The starting design is a nanobody (VHH) with no dependable predicted position on its target, a DUF2922 domain-containing protein.

Target: MATTTKTLKLTFLNGEKKKNSITLGDALDNLTEEQVRQAMNTIASANVFEKDGVAYYETPQSASYVERTVSDIFNDGANSELASADKQD

Starting nanobody: QWQLVESGGGLVQAGGSLRLSCTASGFTVDDKLVGWYRQTAGNEREWVAFILALGLTMYADSVKGRFTISRDNAKNTVYLQMNSLKPEDTAVYYCAAYDATSRRSSWGQGTPVTVSS

Computed backbone of the complex, before any changes:
């Protein structure tokens, strides 16, 4: 069985024109460009996200959905604790 | 007039849990950036967790995996569930709201949280 996670990656330029990104889990699949731009503008204009006097998220740059799919070949870790790590010395 | 009222602070043992509440009046929380700051003695306020108008959540690295922010629109209230508390989490916790349309901020009065070892 395959497990897919989908996250929203928001990329800003910080106060030094370097890229900083926020990755948001549990994001809704169908956000529109307008909704995402409004969220990023809210983050940038709030003036609350800074470190050492440098704004982290000053200028919205891009936003992307990022999908990661994990398809297990096997997963014995879901069984009981029978699989002890050290047996033979 | 915009008001935020915090509750739920107090004294808790390390490893314990608390849930902070922030109830708004005069505006609705579902279309604002709402969240929590904290301030320890002698330090600037630091942001802790925020929830956006779309229900997206943001956490500071120091609390990620331990704290959960949520919103109940029917009660016009934002919650901060704080688990696995450490003495370093001891601070006054402030609820804050920011409206991007009016570019206005509102702050609560703060609720103290003490985590004893």
């Amino acid at each position: 069985m395959a497990t897919t996670t989908k996250t929203l990656k928001l990329t800003f330029l910080n106060g030094e024109k370097k890229k900083n990104s926020i990755t948001l889990g549990d994001a809704l699949d169908n956000l529109t460009e307008e909704q995402v731009r409004q969220a990023m503008n809210t983050i940038a204009s709030a003036n609350v996200f800074e470190k050492d006097g440098v704004a982290y998220y000053e200028t919205p740059q891009s936003a992307s959905y990022v999908e990661r799919t994990v398809s297990d070949i096997f997963n014995d870790g879901a069984n009981s604790e029978l699989a002890s790590a050290d047996k033979q010395d | 007039q915009w008001q935020l009222v915090e509750s739920g602070g107090g004294l808790v043992q390390a490893g314990g849990s608390l849930r902070l509440s922030c109830t708004a009046s005069g505006f609705t929380v579902d279309d604002k950036l709402v969240g929590w700051y904290r301030q320890t003695a002698g330090n600037e306020r630091e942001w802790v967790a925020f929830i956006l108008a779309l229900g997206l959540t943001m956490y500071a690295d120091s609390v990620k995996g331990r704290f959960t922010i949520s919103r109940d629109n029917a009660k016009n209230t934002v919650y901060l569930q704080m688990n696995s508390l450490k003495p370093e989490d001891t601070a006054v916790y402030y609820c804050a709201a920011y409206d991007a349309t009016s570019r206005r901020s509102s702050w609560g009065q703060g609720t103290p949280v003490t985590v004893s070892s």

All structures and effects on binding described here come from computer prediction, not from bench experiments. Numbering runs sequentially along each chain, without an antibody scheme. Each round makes changes to the best nanobody so far, called the parent sequence, and is judged against it.

## Round 1

Q: How do L33→N in CDR1, with F50→I and L54→N in CDR2, fare?

A: They underperform in silico and are dropped. Neither design docks reliably, so contacts cannot explain why.

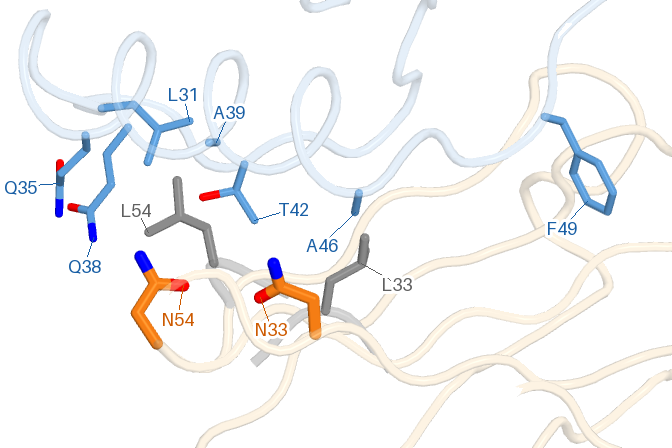
L33→N and L54→N, with old side chains gray, new ones orange, and target residues including Q35, T42 and F49 blue. Throughout, dashed lines are the polar contacts of just the one model drawn; the description keeps to bonds found in a majority of the models.

## Round 2

Q: What does an acidic side chain, L54→D, do?

A: It underperforms in silico and is discarded. The placement remains uncertain, leaving no contacts to interpret.

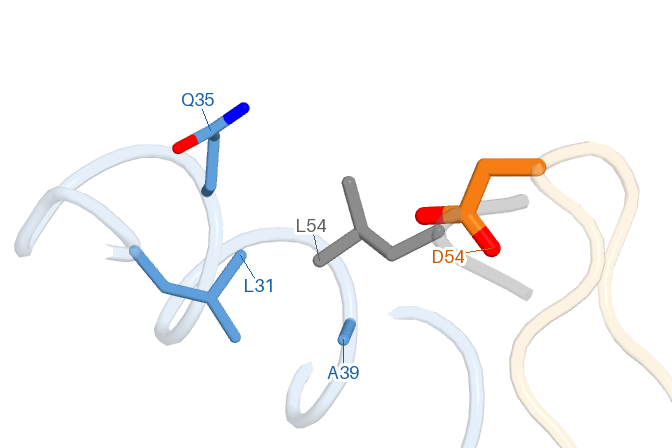
L54→D with target L31, Q35 and A39.

## Round 3

Q: What about the hydrophobic swaps L52→I, L54→M and L56→V in CDR2?

A: The trio underperforms in silico, so the parent sequence stays. No trustworthy interface emerges to supply a reason.

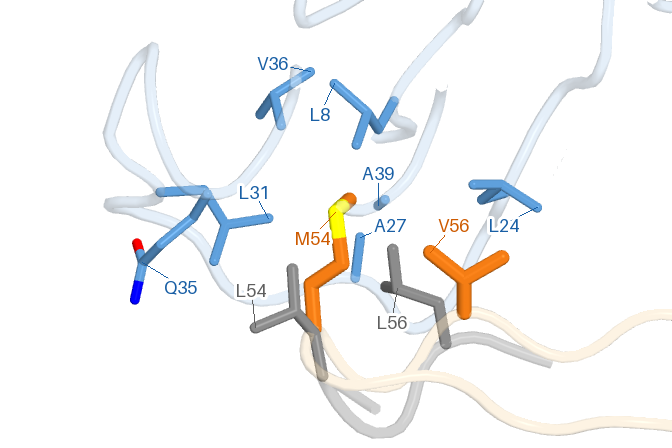
L54→M and L56→V with target L24, A27, L31 and Q35.

## Round 4

Q: How does the small, polar L54→S compare?

A: Serine underperforms leucine in silico and is set aside. With docking still unresolved, the cause is unclear.

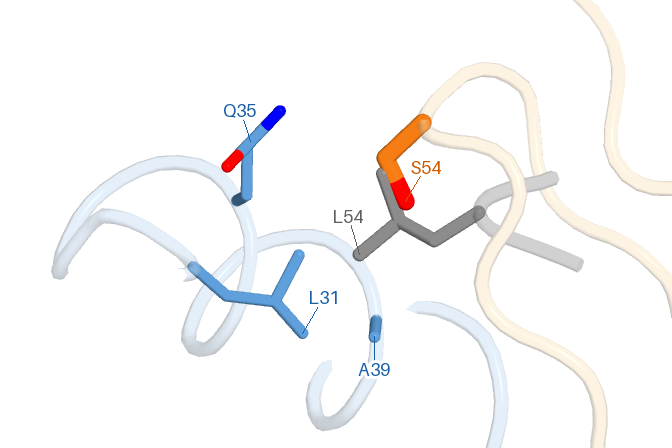
L54→S with target L31, Q35 and A39.

## Round 5

Q: What does the aromatic L54→Y do?

A: It outperforms the parent sequence in silico and is kept. The previously unplaced nanobody now docks, with Y54 against target L31 and Q35 and hydrogen-bonded to target Q38. A broad ring with a polar tip probably suits this junction of loop and helix, a combination that L, N, D, M and S lack.

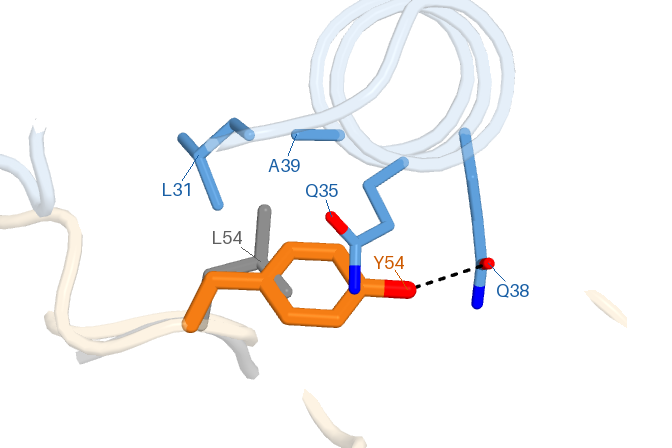
L54→Y with target L31, Q35, Q38 and A39.

## Round 6

Q: What follows from G55→N and M58→Y in CDR2, plus S105→W in CDR3?

A: Together they outperform in silico, and all carry forward. W105 reaches target A46, where serine had no stable partner. M58 touched target I22, I43, F49 and Y57, whereas Y58 lies on target strand residues I22 and L24. Position 55 makes no lasting contact either way.

Binder F50 and L52 gain target I43 and T42, respectively, while binder L33 leaves target F49. Fuller coverage of the helix may help, but no single change can be credited.

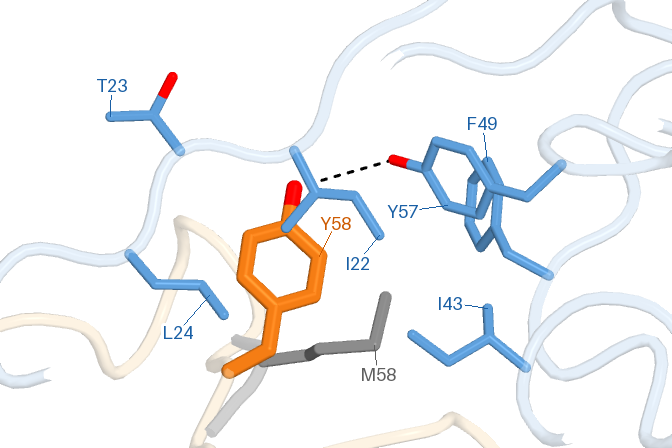
M58→Y with target I22, L24, I43, F49 and Y57.

## Round 7

Q: How does Y98→L in CDR3 fare?

A: It underperforms in silico, so tyrosine stays. Y98 rests on target helix residues T42, S45 and A46, hydrogen-bonding to the side chain and backbone of S45. Leucine keeps only the packing on S45 and A46, and binder A100 also loses target T42. Tyrosine's reach and hydroxyl probably both matter.

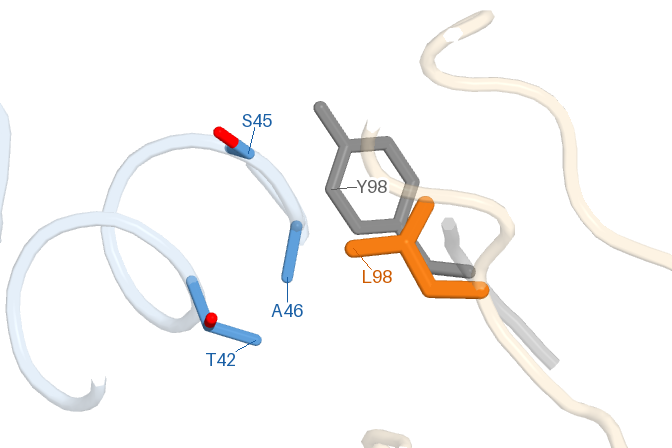
Y98→L with target T42, S45 and A46.

## Round 8

Q: What is the effect of L52→Y?

A: This variant outperforms in silico and becomes the parent sequence. Like leucine, Y52 touches target A39 and T42, but it trades target I43 for a hydrogen bond to Q38. Binder Y54 adds packing and a backbone-to-backbone hydrogen bond with target L28, and framework Y37 bonds to the backbone of target V48. These gains plausibly outweigh binder Y58 and A100 leaving target L24 and T42, respectively.

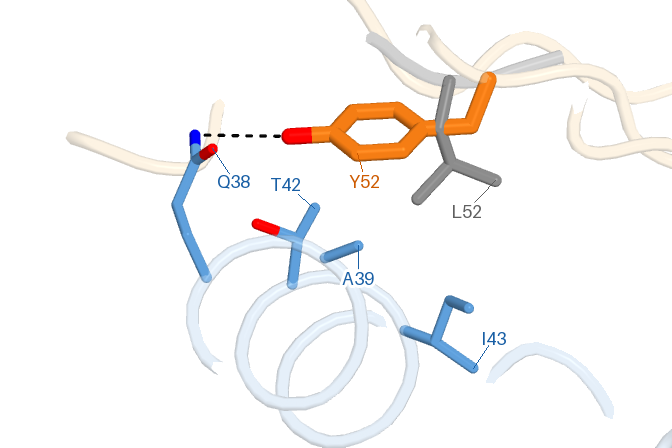
L52→Y with target Q38, A39, T42 and I43.

## Round 9

Q: What happens with F50→M, L56→V and Y98→E?

A: They underperform heavily in silico and are rejected. Previously, F50 covered target I43 and V48, L56 met target L24 and A27, and Y98 bonded to target S45. Now no reliable placement remains. Removing rings and putting a charge against the helix could each contribute.

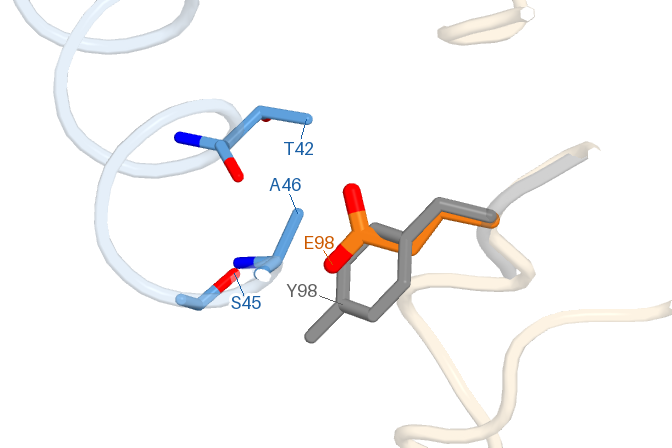
Y98→E laid onto the parent's pose, with target T42, S45 and A46.

## Round 10

Q: How do the CDR3 changes Y98→T and A100→N compare?

A: The pair underperforms by a wide margin in silico and is dropped. Docking becomes uncertain. A100 only grazed target T42, whereas Y98 spanned target T42, S45 and A46. Threonine's short reach is a likely cause, though asparagine may contribute.

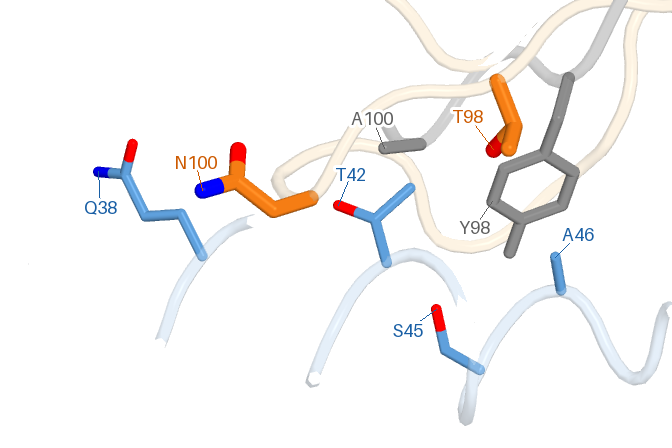
Y98→T and A100→N with target Q38, T42, S45 and A46.

## Round 11

Q: What comes of F50→R, Y54→L and, in CDR3, R103→F?

A: In silico, this set greatly underperforms the parent sequence, which stays. The complex loses its defined arrangement. Arginine may fit poorly where F50 met hydrophobic target I43 and V48, and leucine's side chain cannot replace Y54's hydrogen bond to target Q38. R103 merely brushed target S45. The individual effects cannot be separated.

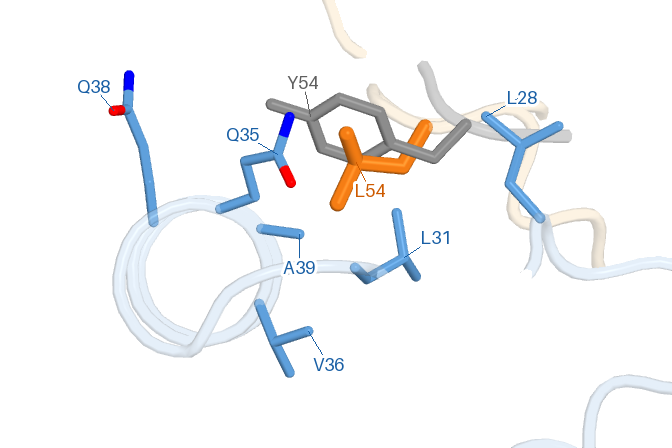
Y54→L with target L28, L31, Q35 and Q38.

## Round 12

Q: How does CDR2 respond to Y52→R, Y54→S and N55→S?

A: The variant underperforms severely in silico and is discarded. Both tyrosines hydrogen-bonded to target Q38, and N55 had come to bond with the backbone of target D26. The new design has no settled position, perhaps because these bonds and the ring packing go together.

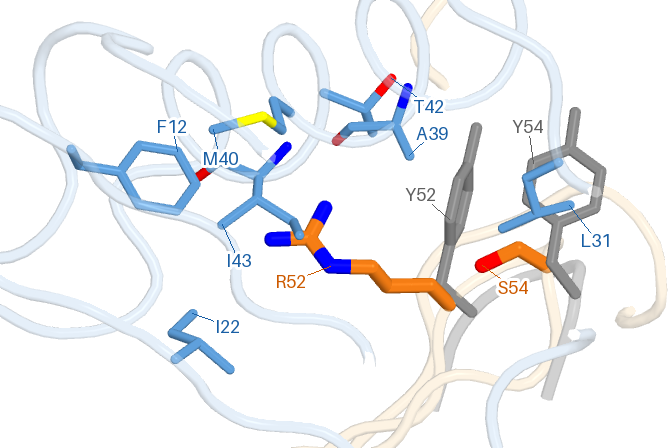
Y52→R and Y54→S laid onto the parent's pose, with target L31, A39, T42 and I43.

## Round 13

Q: What do L33→I, Y58→F and Y98→M do?

A: They underperform sharply in silico and are not kept. Position 33 still touches target T42, and F58 spreads from target I22 onto I43, F49 and Y57. However, M98 retains only target A46, losing T42 and the S45 hydrogen bonds.

Binder Y37 loses its bond to target V48 and binder L56 leaves target A27. Binder F50 trades target I43 for F49, and binder W105 gains target V48. The added hydrophobic contact apparently cannot make up for the losses.

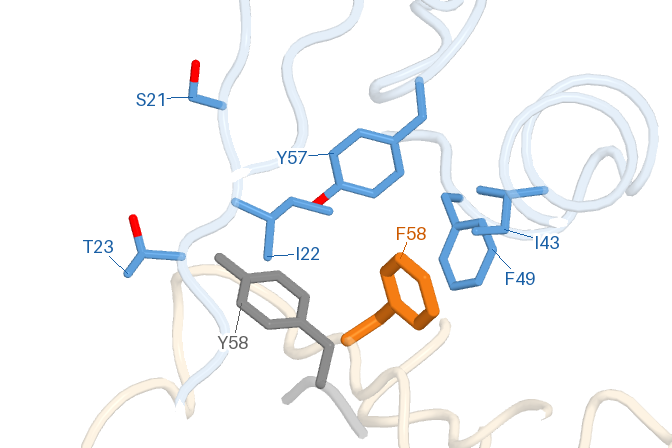
Y58→F with target I22, I43, F49 and Y57.

## Round 14

Q: What about V34→I in CDR1 with L56→I?

A: The pair outperforms in silico, and both changes are kept. Position 34 has no stable target contact before or after. I56 holds target L24 but gives up A27, while binder Y58 regains target L24. A better fit against the strand is possible, as is an internal effect of I34; the contacts do not decide.

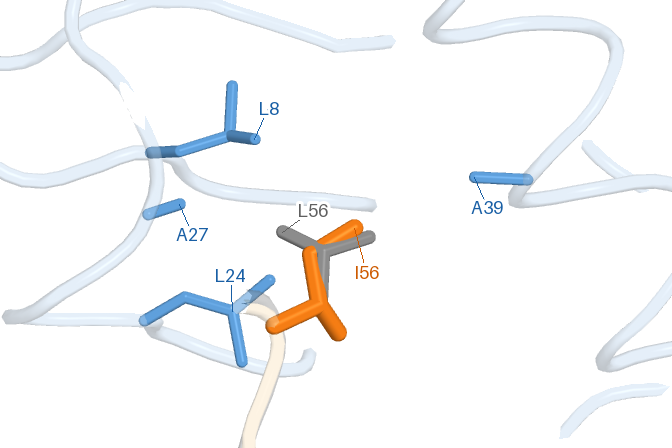
L56→I with target L8, L24, A27 and A39.

## Round 15

Q: What happens when Y54→L and W105→S restore starting residues?

A: The result underperforms drastically in silico, so the parent sequence stands. Y54 engaged target L28, L31, Q35 and Q38, while W105 lay on target A46 and bonded to its backbone. Without them docking is unreliable, suggesting that support at both ends of the helix has gone.

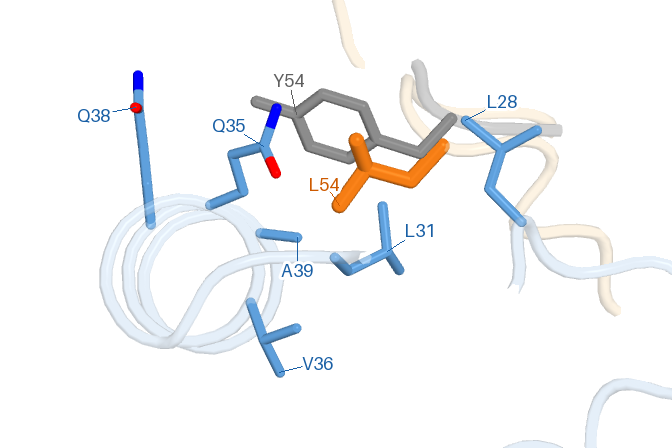
Y54→L with target L28, L31, Q35 and Q38.

## Round 16

Q: How does W105→S fare alone?

A: It underperforms in silico and is dropped. Serine loses the packing and hydrogen bond at target A46, and binder Y37 releases target V48, although binder A100 regains target T42. The milder decline implies that Y54→L added to the damage in round 15.

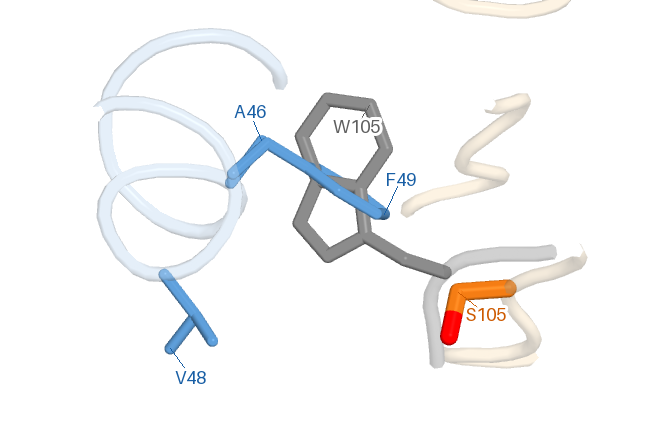
W105→S with target A46, V48 and F49.

## Round 17

Q: What does the aliphatic W105→I do?

A: Isoleucine underperforms in silico, so tryptophan remains. The contacts with target A46 vanish, as does binder Y37's bond to target V48. Binder F50 shifts from target V48 to F49, and binder A100 meets target T42. Hydrophobicity alone seems insufficient: both replacements lack tryptophan's large ring and NH donor.

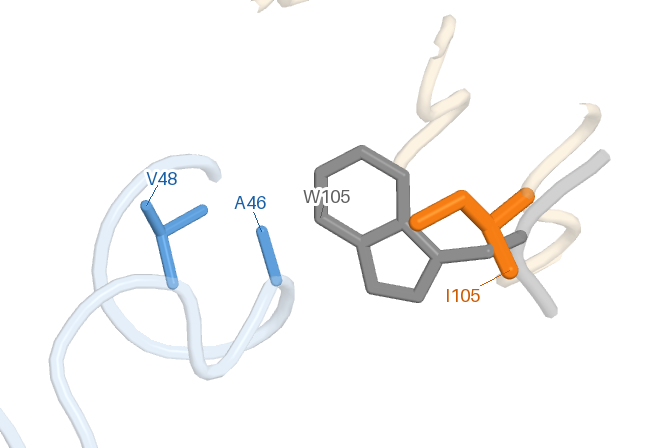
W105→I with target A46 and V48.

## What this target wants

The best design comes from round 14 and far outperforms the start in silico, with a confidently predicted interface. It carries V34→I, L52→Y, L54→Y, G55→N, L56→I, M58→Y and S105→W.

Final nanobody: QWQLVESGGGLVQAGGSLRLSCTASGFTVDDKLIGWYRQTAGNEREWVAFIYAYNITYYADSVKGRFTISRDNAKNTVYLQMNSLKPEDTAVYYCAAYDATSRRWSWGQGTPVTVSS

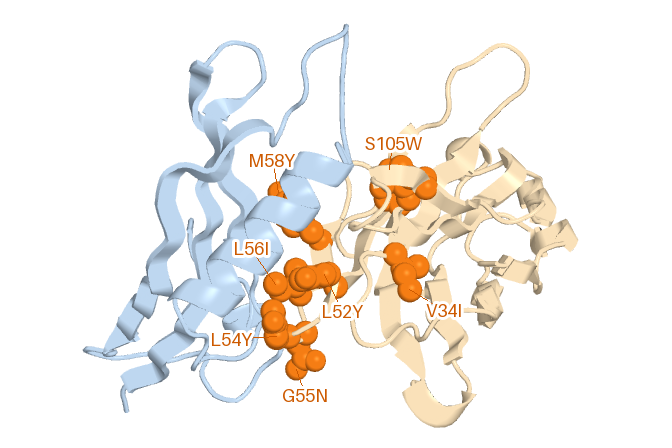
The final complex, with the target pale blue, the binder pale orange and side chains that differ from the start as orange spheres.

The predictions favor aromatic side chains capable of hydrogen bonding along the target's helix. Single changes support binder Y54 at target Q35, Q38 and the neighboring loop, binder Y52 over target A39 and T42, binder Y98 at target S45, and binder W105 at target A46. Y52's bond to Q38 is absent from the final model, so its value may lie in shape.

Beside the helix, the models favor hydrophobic packing, though no round isolates it: binder F50 on target I43 and V48, binder I56 on target L24, and binder Y58 on target I22 and L24. The nanobody's framework joins in, with W47 on target F49 and Y37 bonded to the backbone of target V48.

The predictions argue against smaller aliphatic or polar residues at binder positions 54, 98 and 105. Charged residues at 50, 52 or 98 also look unfavorable, although they appear only alongside other changes.